A lone tryptophan sits near the start of a helix in the target, a DUF465 domain-containing protein from Xanthomonadales. From there, the binding site runs past histidines and a hydrophobic patch to a cluster of glutamates.

Target: MGFVEMTNEEWDAVRKHHDALIHMGELELQAEQIRETCHDAKQQQLLKPIEMQMHELDSVIASLPA

Starting minibinder, 85 residues: SFIDILANEVQKLVKTKNPRLRNKISKYLDTVAKAGNPEQGVELLAEFAKKYGDAKKVIEYIEKNAKDDPEAKRLIAKIKARINS

A model of the two together, with the target as the first chain:
Amino acid sequence: MGFVEMTNEEWDAVRKHHDALIHMGELELQAEQIRETCHDAKQQQLLKPIEMQMHELDSVIASLPA
Amino acid sequence: SFIDILANEVQKLVKTKNPRLRNKISKYLDTVAKAGNPEQGVELLAEFAKKYGDAKKVIEYIEKNAKDDPEAKRLIAKIKARINS
Repeated sequence: MGFVEMTNEEWDAVRKHHDALIHMGELELQAEQIRETCHDAKQQQLLKPIEMQMHELDSVIASLPA
Repeated sequence: SFIDILANEVQKLVKTKNPRLRNKISKYLDTVAKAGNPEQGVELLAEFAKKYGDAKKVIEYIEKNAKDDPEAKRLIAKIKARINS
């Protein structure tokens, strides 16, 4: 399989996709830790802003090329 | 290629319970593996191994598979520097 040569702009888009996926993983880990350590009604209060950020990142990831 | 080996190993070690995210990560890793700039691709894959995988296992696997290829050895040094930073 041959390599695809990319412009600088295409590489910048790949980097943005990369950064979004890294951030999503950080948020997923934070959510997991909250689910493991918080077992009362405060759990949903803590999870809600994380889930909002994950939703925004999912939109960003869907809009990036490839 | 060395990039293909690294991308496959990172993909095997992805630790997410979200199947949609795993699928997006898999497609992203394939894109990076096919890129024509191996030095940038290696840096991105190393960052992924640090975040999503077991970086020590990735390093062990790729050192074992580098053999006597000088280009692979140079890229491994770059991977180690990124993972340890």

All structures and outcomes here come from computation, with none measured by experiment. Each step modifies the incumbent, the best design so far.

## Step 1: K24R, Q40I, L44I

Q: Are K24R, Q40I and L44I together neutral for binding?

A: No, they are predicted to be detrimental. Originally, binder K24 touches target I61, Q40 meets target W11, and L44 lies against target W11, R15 and H18. The variant has no reliable placement. Isoleucine's branching may fit poorly around the tryptophan, but no replacement is tested alone.

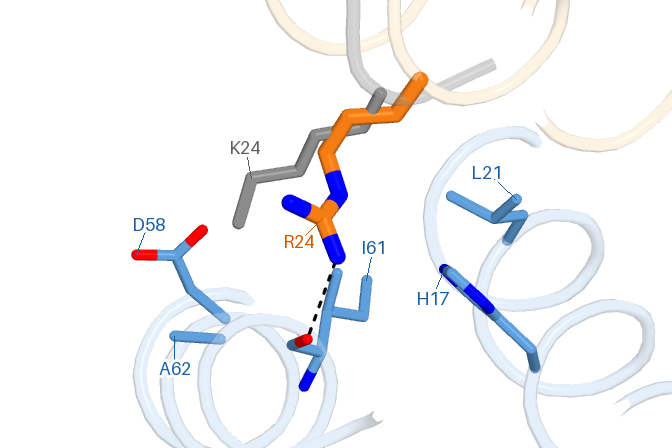
Binder K24R, with the old side chain gray, the new one orange, and target residues including L21, D58 and I61 blue. The close-ups each come from a single predicted structure, whose polar contacts are dashed; a bond that most other predictions lack is treated as absent in the text.

## Step 2: Y28E

Q: Does Y28E improve binding?

A: No, predicted binding worsens. Binder Y28 rests on target H17, H18 and L21 and hydrogen-bonds to H18. With glutamate, the docking becomes uncertain, suggesting that a negative charge is a poor substitute for a ring on this partly hydrophobic surface.

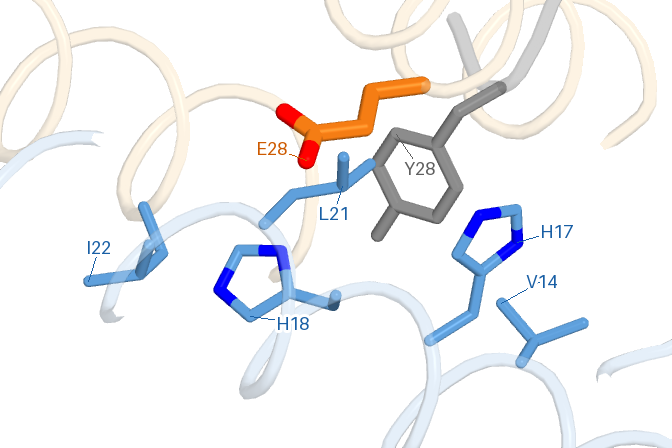
Binder Y28E, overlaid on the earlier pose, with target H17, H18 and L21.

## Step 3: K17P, K27R, E47F

Q: Following K17P, K27R and E47F, how does the binder compare with the incumbent?

A: It is predicted to bind worse. The replacements remove salt bridges from binder K17 to target E32 and from binder E47 to target R15, plus E47's hydrogen bond to target H18. These losses may explain why no convincing complex emerges.

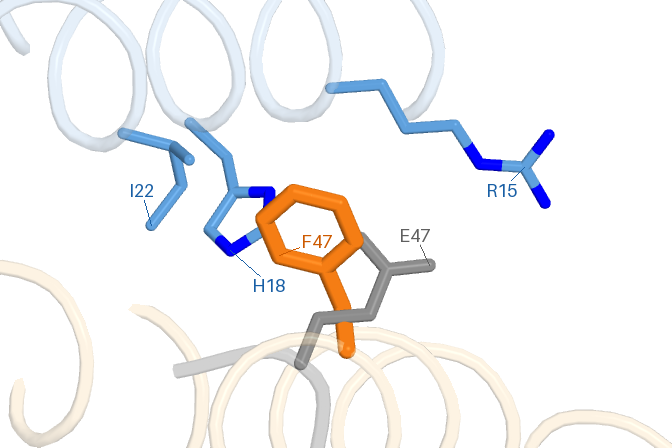
Binder E47F with target R15, H18 and I22.

## Step 4: A33F, E47K, Y52F

Q: How is binding affected by A33F, E47K and Y52F?

A: Negatively, in the prediction, and the binding geometry is unresolved. E47K would put a positive charge beside target R15, while Y52F removes the hydroxyl that likely bonds to the target backbone at L21 and G25. Either could hurt, as could enlarging binder A33, which grazes target F3.

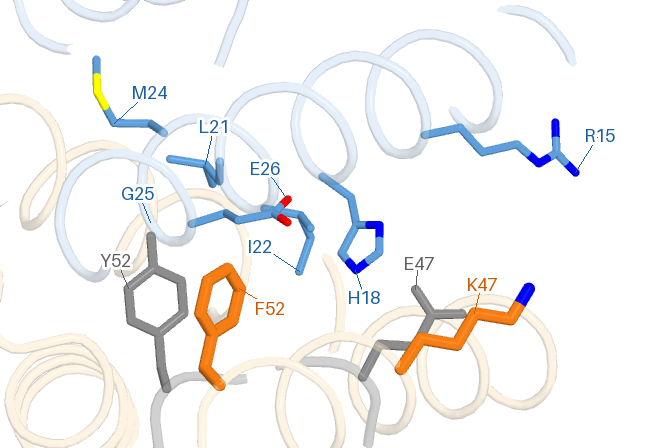
Binder Y52F and E47K with target R15, H18, L21 and G25.

## Step 5: Y28Q, L44F, Y52L

Q: Might the Y28Q, L44F and Y52L variant bind more poorly?

A: Yes, poorer binding is expected, so the starting design remains the incumbent. The original side chains cover the target helix from W11 to G25. Reshaping them together leaves no dependable pose and no way to assign blame.

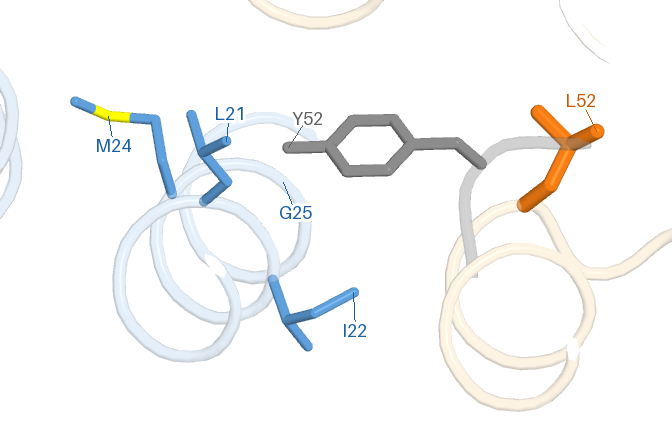
Binder Y52L, overlaid on the earlier pose, with target L21, I22 and G25.

## Step 6: T16I, K34R, G36K

Q: Is combining T16I, K34R and G36K a neutral change?

A: No, it is predicted to be beneficial, and all three carry forward. Binder position 16 trades a hydrogen bond to target E28 for packing against target G25, where the lack of a side chain plausibly leaves room for isoleucine. Binder positions 34 and 36 lose their backbone hydrogen bonds to target V4.

The binder also shifts, bringing its N18 and L21 onto target E28 and giving up some contact with target W11 and I61. The gain may reflect this whole rearrangement.

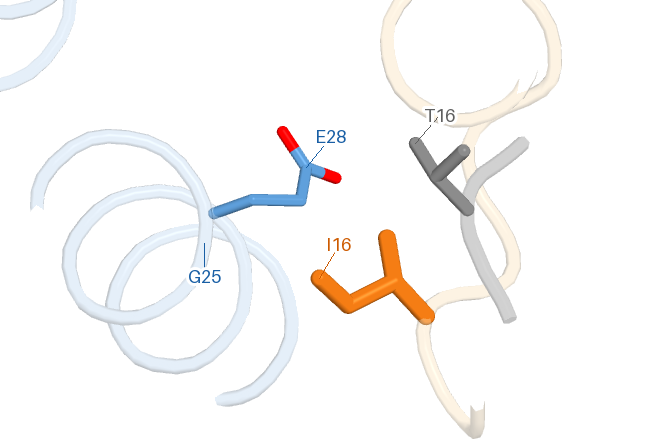
Binder T16I with target G25 and E28.

## Step 7: L21E, K36R, K51F

Q: Do L21E, K36R and K51F improve binding?

A: No, modelled binding is far worse, with no trustworthy pose. Binder L21 lies against target M24 and E28, so glutamate would swap hydrophobic contact for likely repulsion. K51F also removes a salt bridge to target E26.

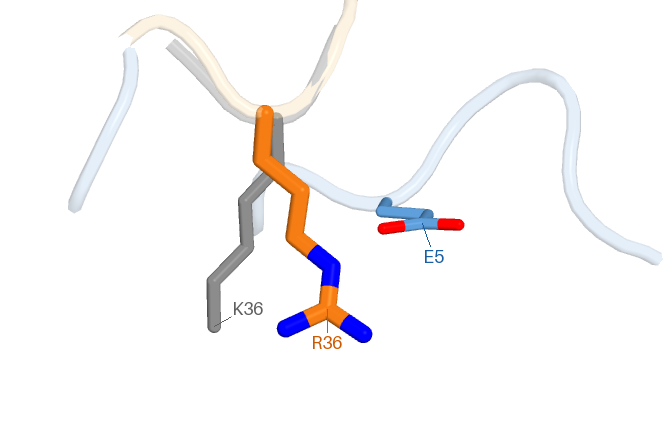
Binder K36R, overlaid on the earlier pose, with target E5.

## Step 8: K27R, Y28H

Q: After K27R and Y28H, how does binding compare with the incumbent's?

A: It is predicted to be better, and both replacements stay. Binder H28 keeps tyrosine's contacts, including the hydrogen bond to target H18, and adds target V14. Binder position 27 makes no lasting contact before or after, so the compact, polar ring is the likelier contributor, though it is not tested alone.

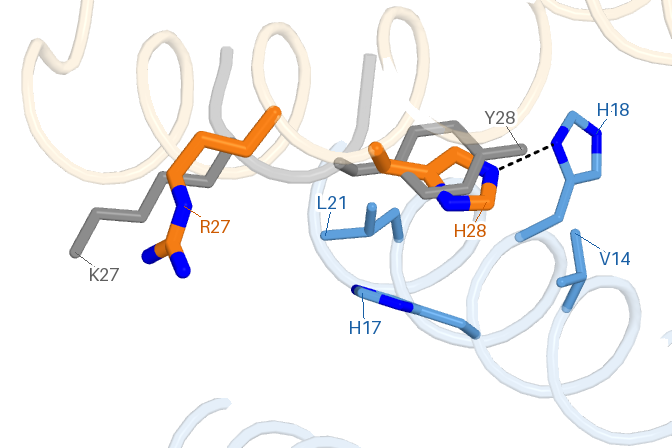
Binder Y28H and K27R with target V14, H17, H18 and L21.

## Step 9: I16Y, R34P, P38A

Q: What do I16Y, R34P and P38A do to binding?

A: They weaken it sharply in the prediction, leaving the binder's placement uncertain. Tyrosine may be too bulky where binder I16 meets target G25, and proline may distort the end of the binder's second helix near target V4.

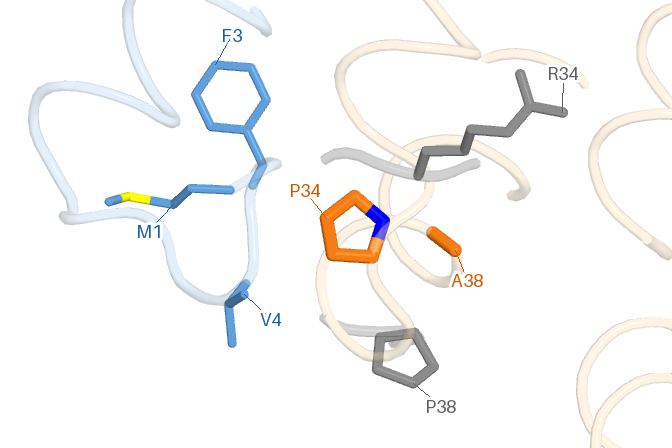
Binder R34P and P38A with target M1, F3 and V4.

## Step 10: P38K, Q40W, E47Q

Q: Might P38K, Q40W and E47Q weaken binding?

A: Yes, much poorer binding is expected. In the incumbent, Q40 rests on target W11 and E47 hydrogen-bonds to target H18, while P38 has no stable partner. The added tryptophan could crowd W11, but without a credible pose that remains a guess.

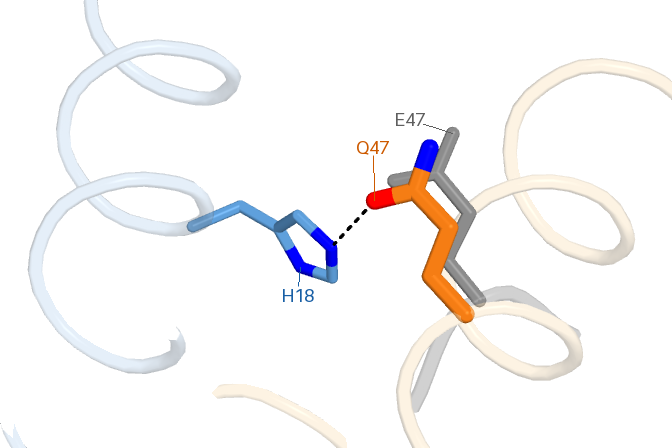
Binder E47Q with target H18.

## Step 11: K17E, K51W

Q: Are K17E and K51W neutral for binding?

A: No, they are predicted to be strongly detrimental. Binder W51 still touches target I22 and E26 but loses lysine's salt bridge to E26. Binder E17 brings negative charge near target E32. Both changes seem ill suited to this acidic stretch.

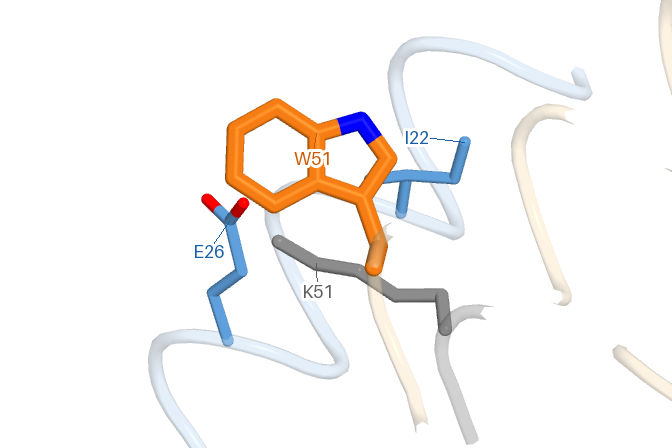
Binder K51W with target I22 and E26.

## Step 12: I3V, K15H, L21E

Q: Does binding improve with I3V, K15H and L21E?

A: No, computed binding is far worse, and no clear pose forms. Binder I3 and K15 make little target contact. As in step 7, suspicion falls on placing glutamate against target M24 and E28, though neither step isolates it.

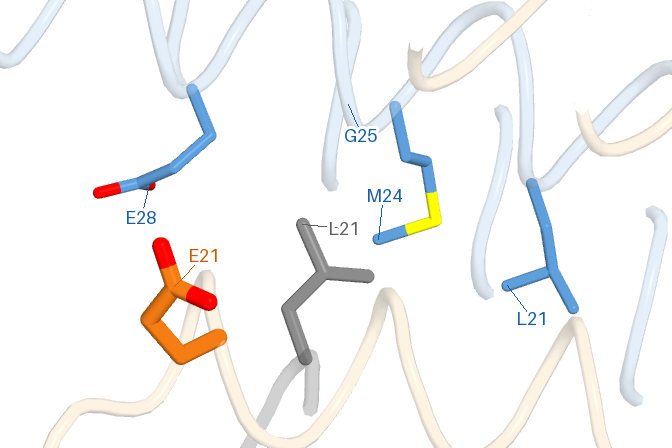
Binder L21E, overlaid on the earlier pose, with target M24 and E28.

## Step 13: D4S, K15F, A35Y

Q: With D4S, K15F and A35Y, how does the binder measure up to the incumbent?

A: It is predicted to bind far worse. Binder K15 only brushes target L29, A35 grazes target M6, and D4 has no consistent contact. The variant cannot be placed reliably, and these sparse contacts do not explain why.

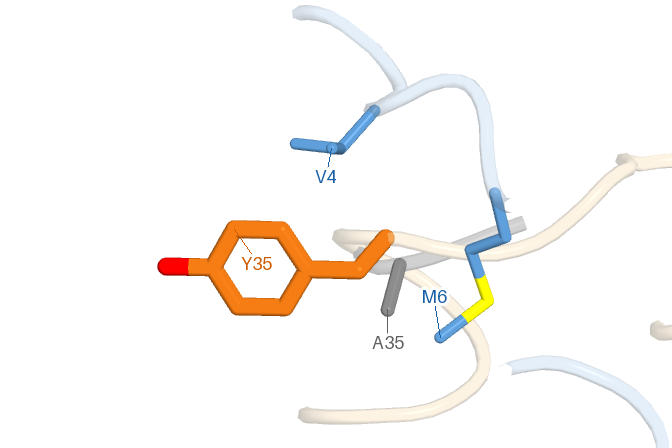
Binder A35Y, overlaid on the earlier pose, with target V4 and M6.

## Step 14: N18S, K24R, Q40R

Q: How is binding affected by N18S, K24R and Q40R?

A: Negatively, according to the prediction. Binder R24 adds packing against target L21 and I61, and R40 gains a hydrogen bond to target N8. However, N18S gives up a hydrogen bond and packing with target E28, and binder R82 ends up near the similarly charged target R15. Those costs may outweigh the gains.

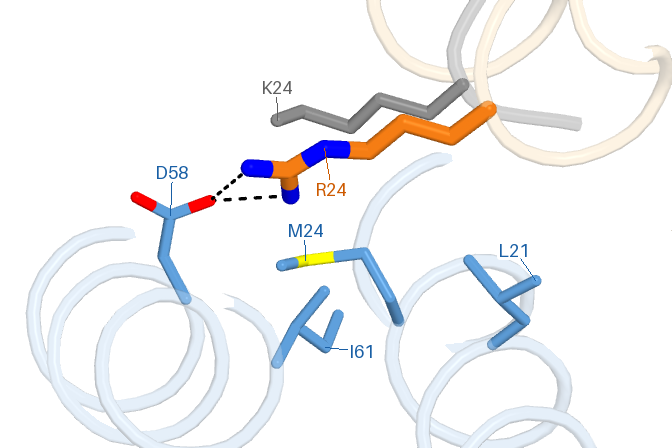
Binder K24R with target L21, D58 and I61.

## Step 15: E47D

Q: Might the E47D variant bind more poorly?

A: No, it is expected to bind better and becomes the incumbent. Aspartate keeps the charge and the hydrogen bond to target H18 while also packing against it. Binder N37 and Q40 gain interactions with target W11, so the shorter side chain may let the surfaces settle together.

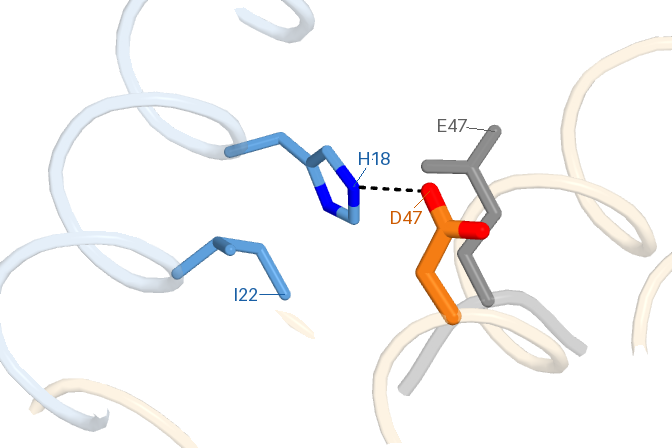
Binder E47D with target H18 and I22.

## Step 16: I3Q, K15R, Y52L

Q: Is the combination of I3Q, K15R and Y52L neutral?

A: No, it is predicted to be beneficial and is kept. Binder Q3 now reaches target F3, and binder R15 reaches target L29. Binder L52 loses tyrosine's hydrogen bonds to the target backbone but still covers target I22, G25 and E26. Elsewhere, binder R34 regains a backbone hydrogen bond to target V4, while binder N18 loses its hydrogen bond to target E28.

Y52L also appears in the unsuccessful step 5, a reminder that a group's outcome says little about each member.

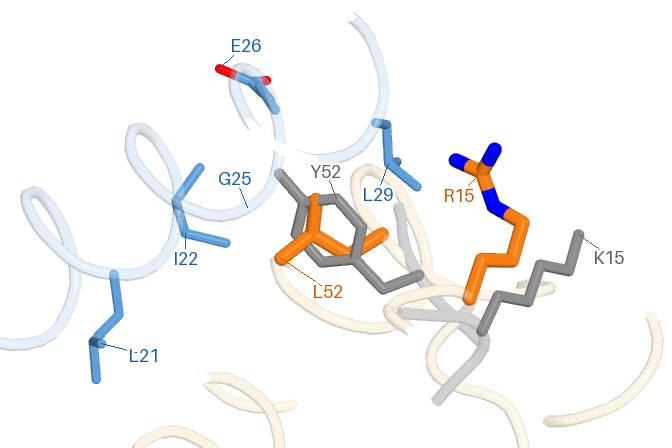
Binder Y52L and K15R with target I22, G25, E26 and L29.

## Step 17: K24R

Q: Does K24R alone improve binding?

A: No, it is predicted to be roughly neutral, so the incumbent stands. Lysine only skims target L21 and D58, whereas arginine packs against L21 and forms a salt bridge with D58. The cost of immobilizing a flexible, well-hydrated side chain may cancel the benefit.

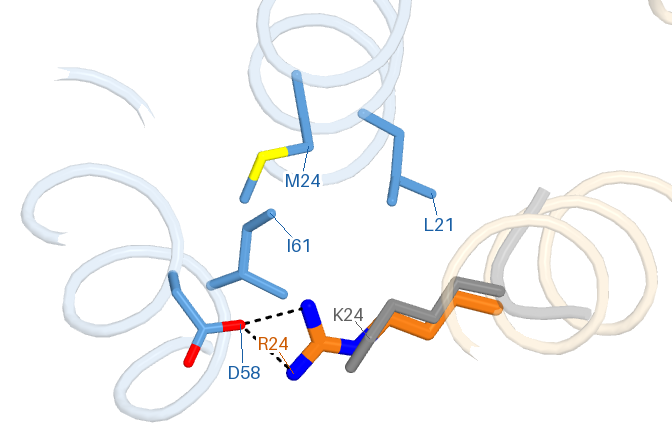
Binder K24R with target L21, M24, D58 and I61.

## What this target wants

The best design comes from step 16 and carries I3Q, K15R, T16I, K27R, Y28H, K34R, G36K, E47D and Y52L. Its interface is confidently modelled, and its predicted binding is far better than the starting design's.

Final sequence: SFQDILANEVQKLVRIKNPRLRNKISRHLDTVARAKNPEQGVELLADFAKKLGDAKKVIEYIEKNAKDDPEAKRLIAKIKARINS

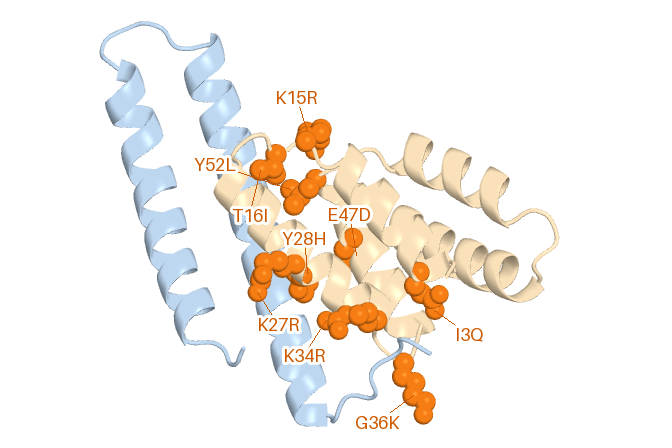
The final complex, with the target pale blue, the binder pale orange and side chains changed from the start as orange spheres.

At the center, the predictions favor a ring at binder position 28, with histidine spanning target V14, H17, H18 and L21. They prefer aspartate to glutamate at binder position 47, beside target H18, the only gain traced to a single replacement.

Hydrophobic binder residues I16, L21, L44, F48 and L52 line the target helix, while A35 and Q40 meet target W11. At the edges, binder Q3 and R15 supply packing, the backbones of R34 and K36 bond to target V4, and K36 pairs with target E5.

The predictions argue against glutamate at binder position 28. Less certainly, because the evidence comes from grouped replacements, they disfavor acids at binder positions 17 and 21, aromatics in place of K51, and losing the negative charge at position 47. Extra contacts alone do not guarantee better predicted binding.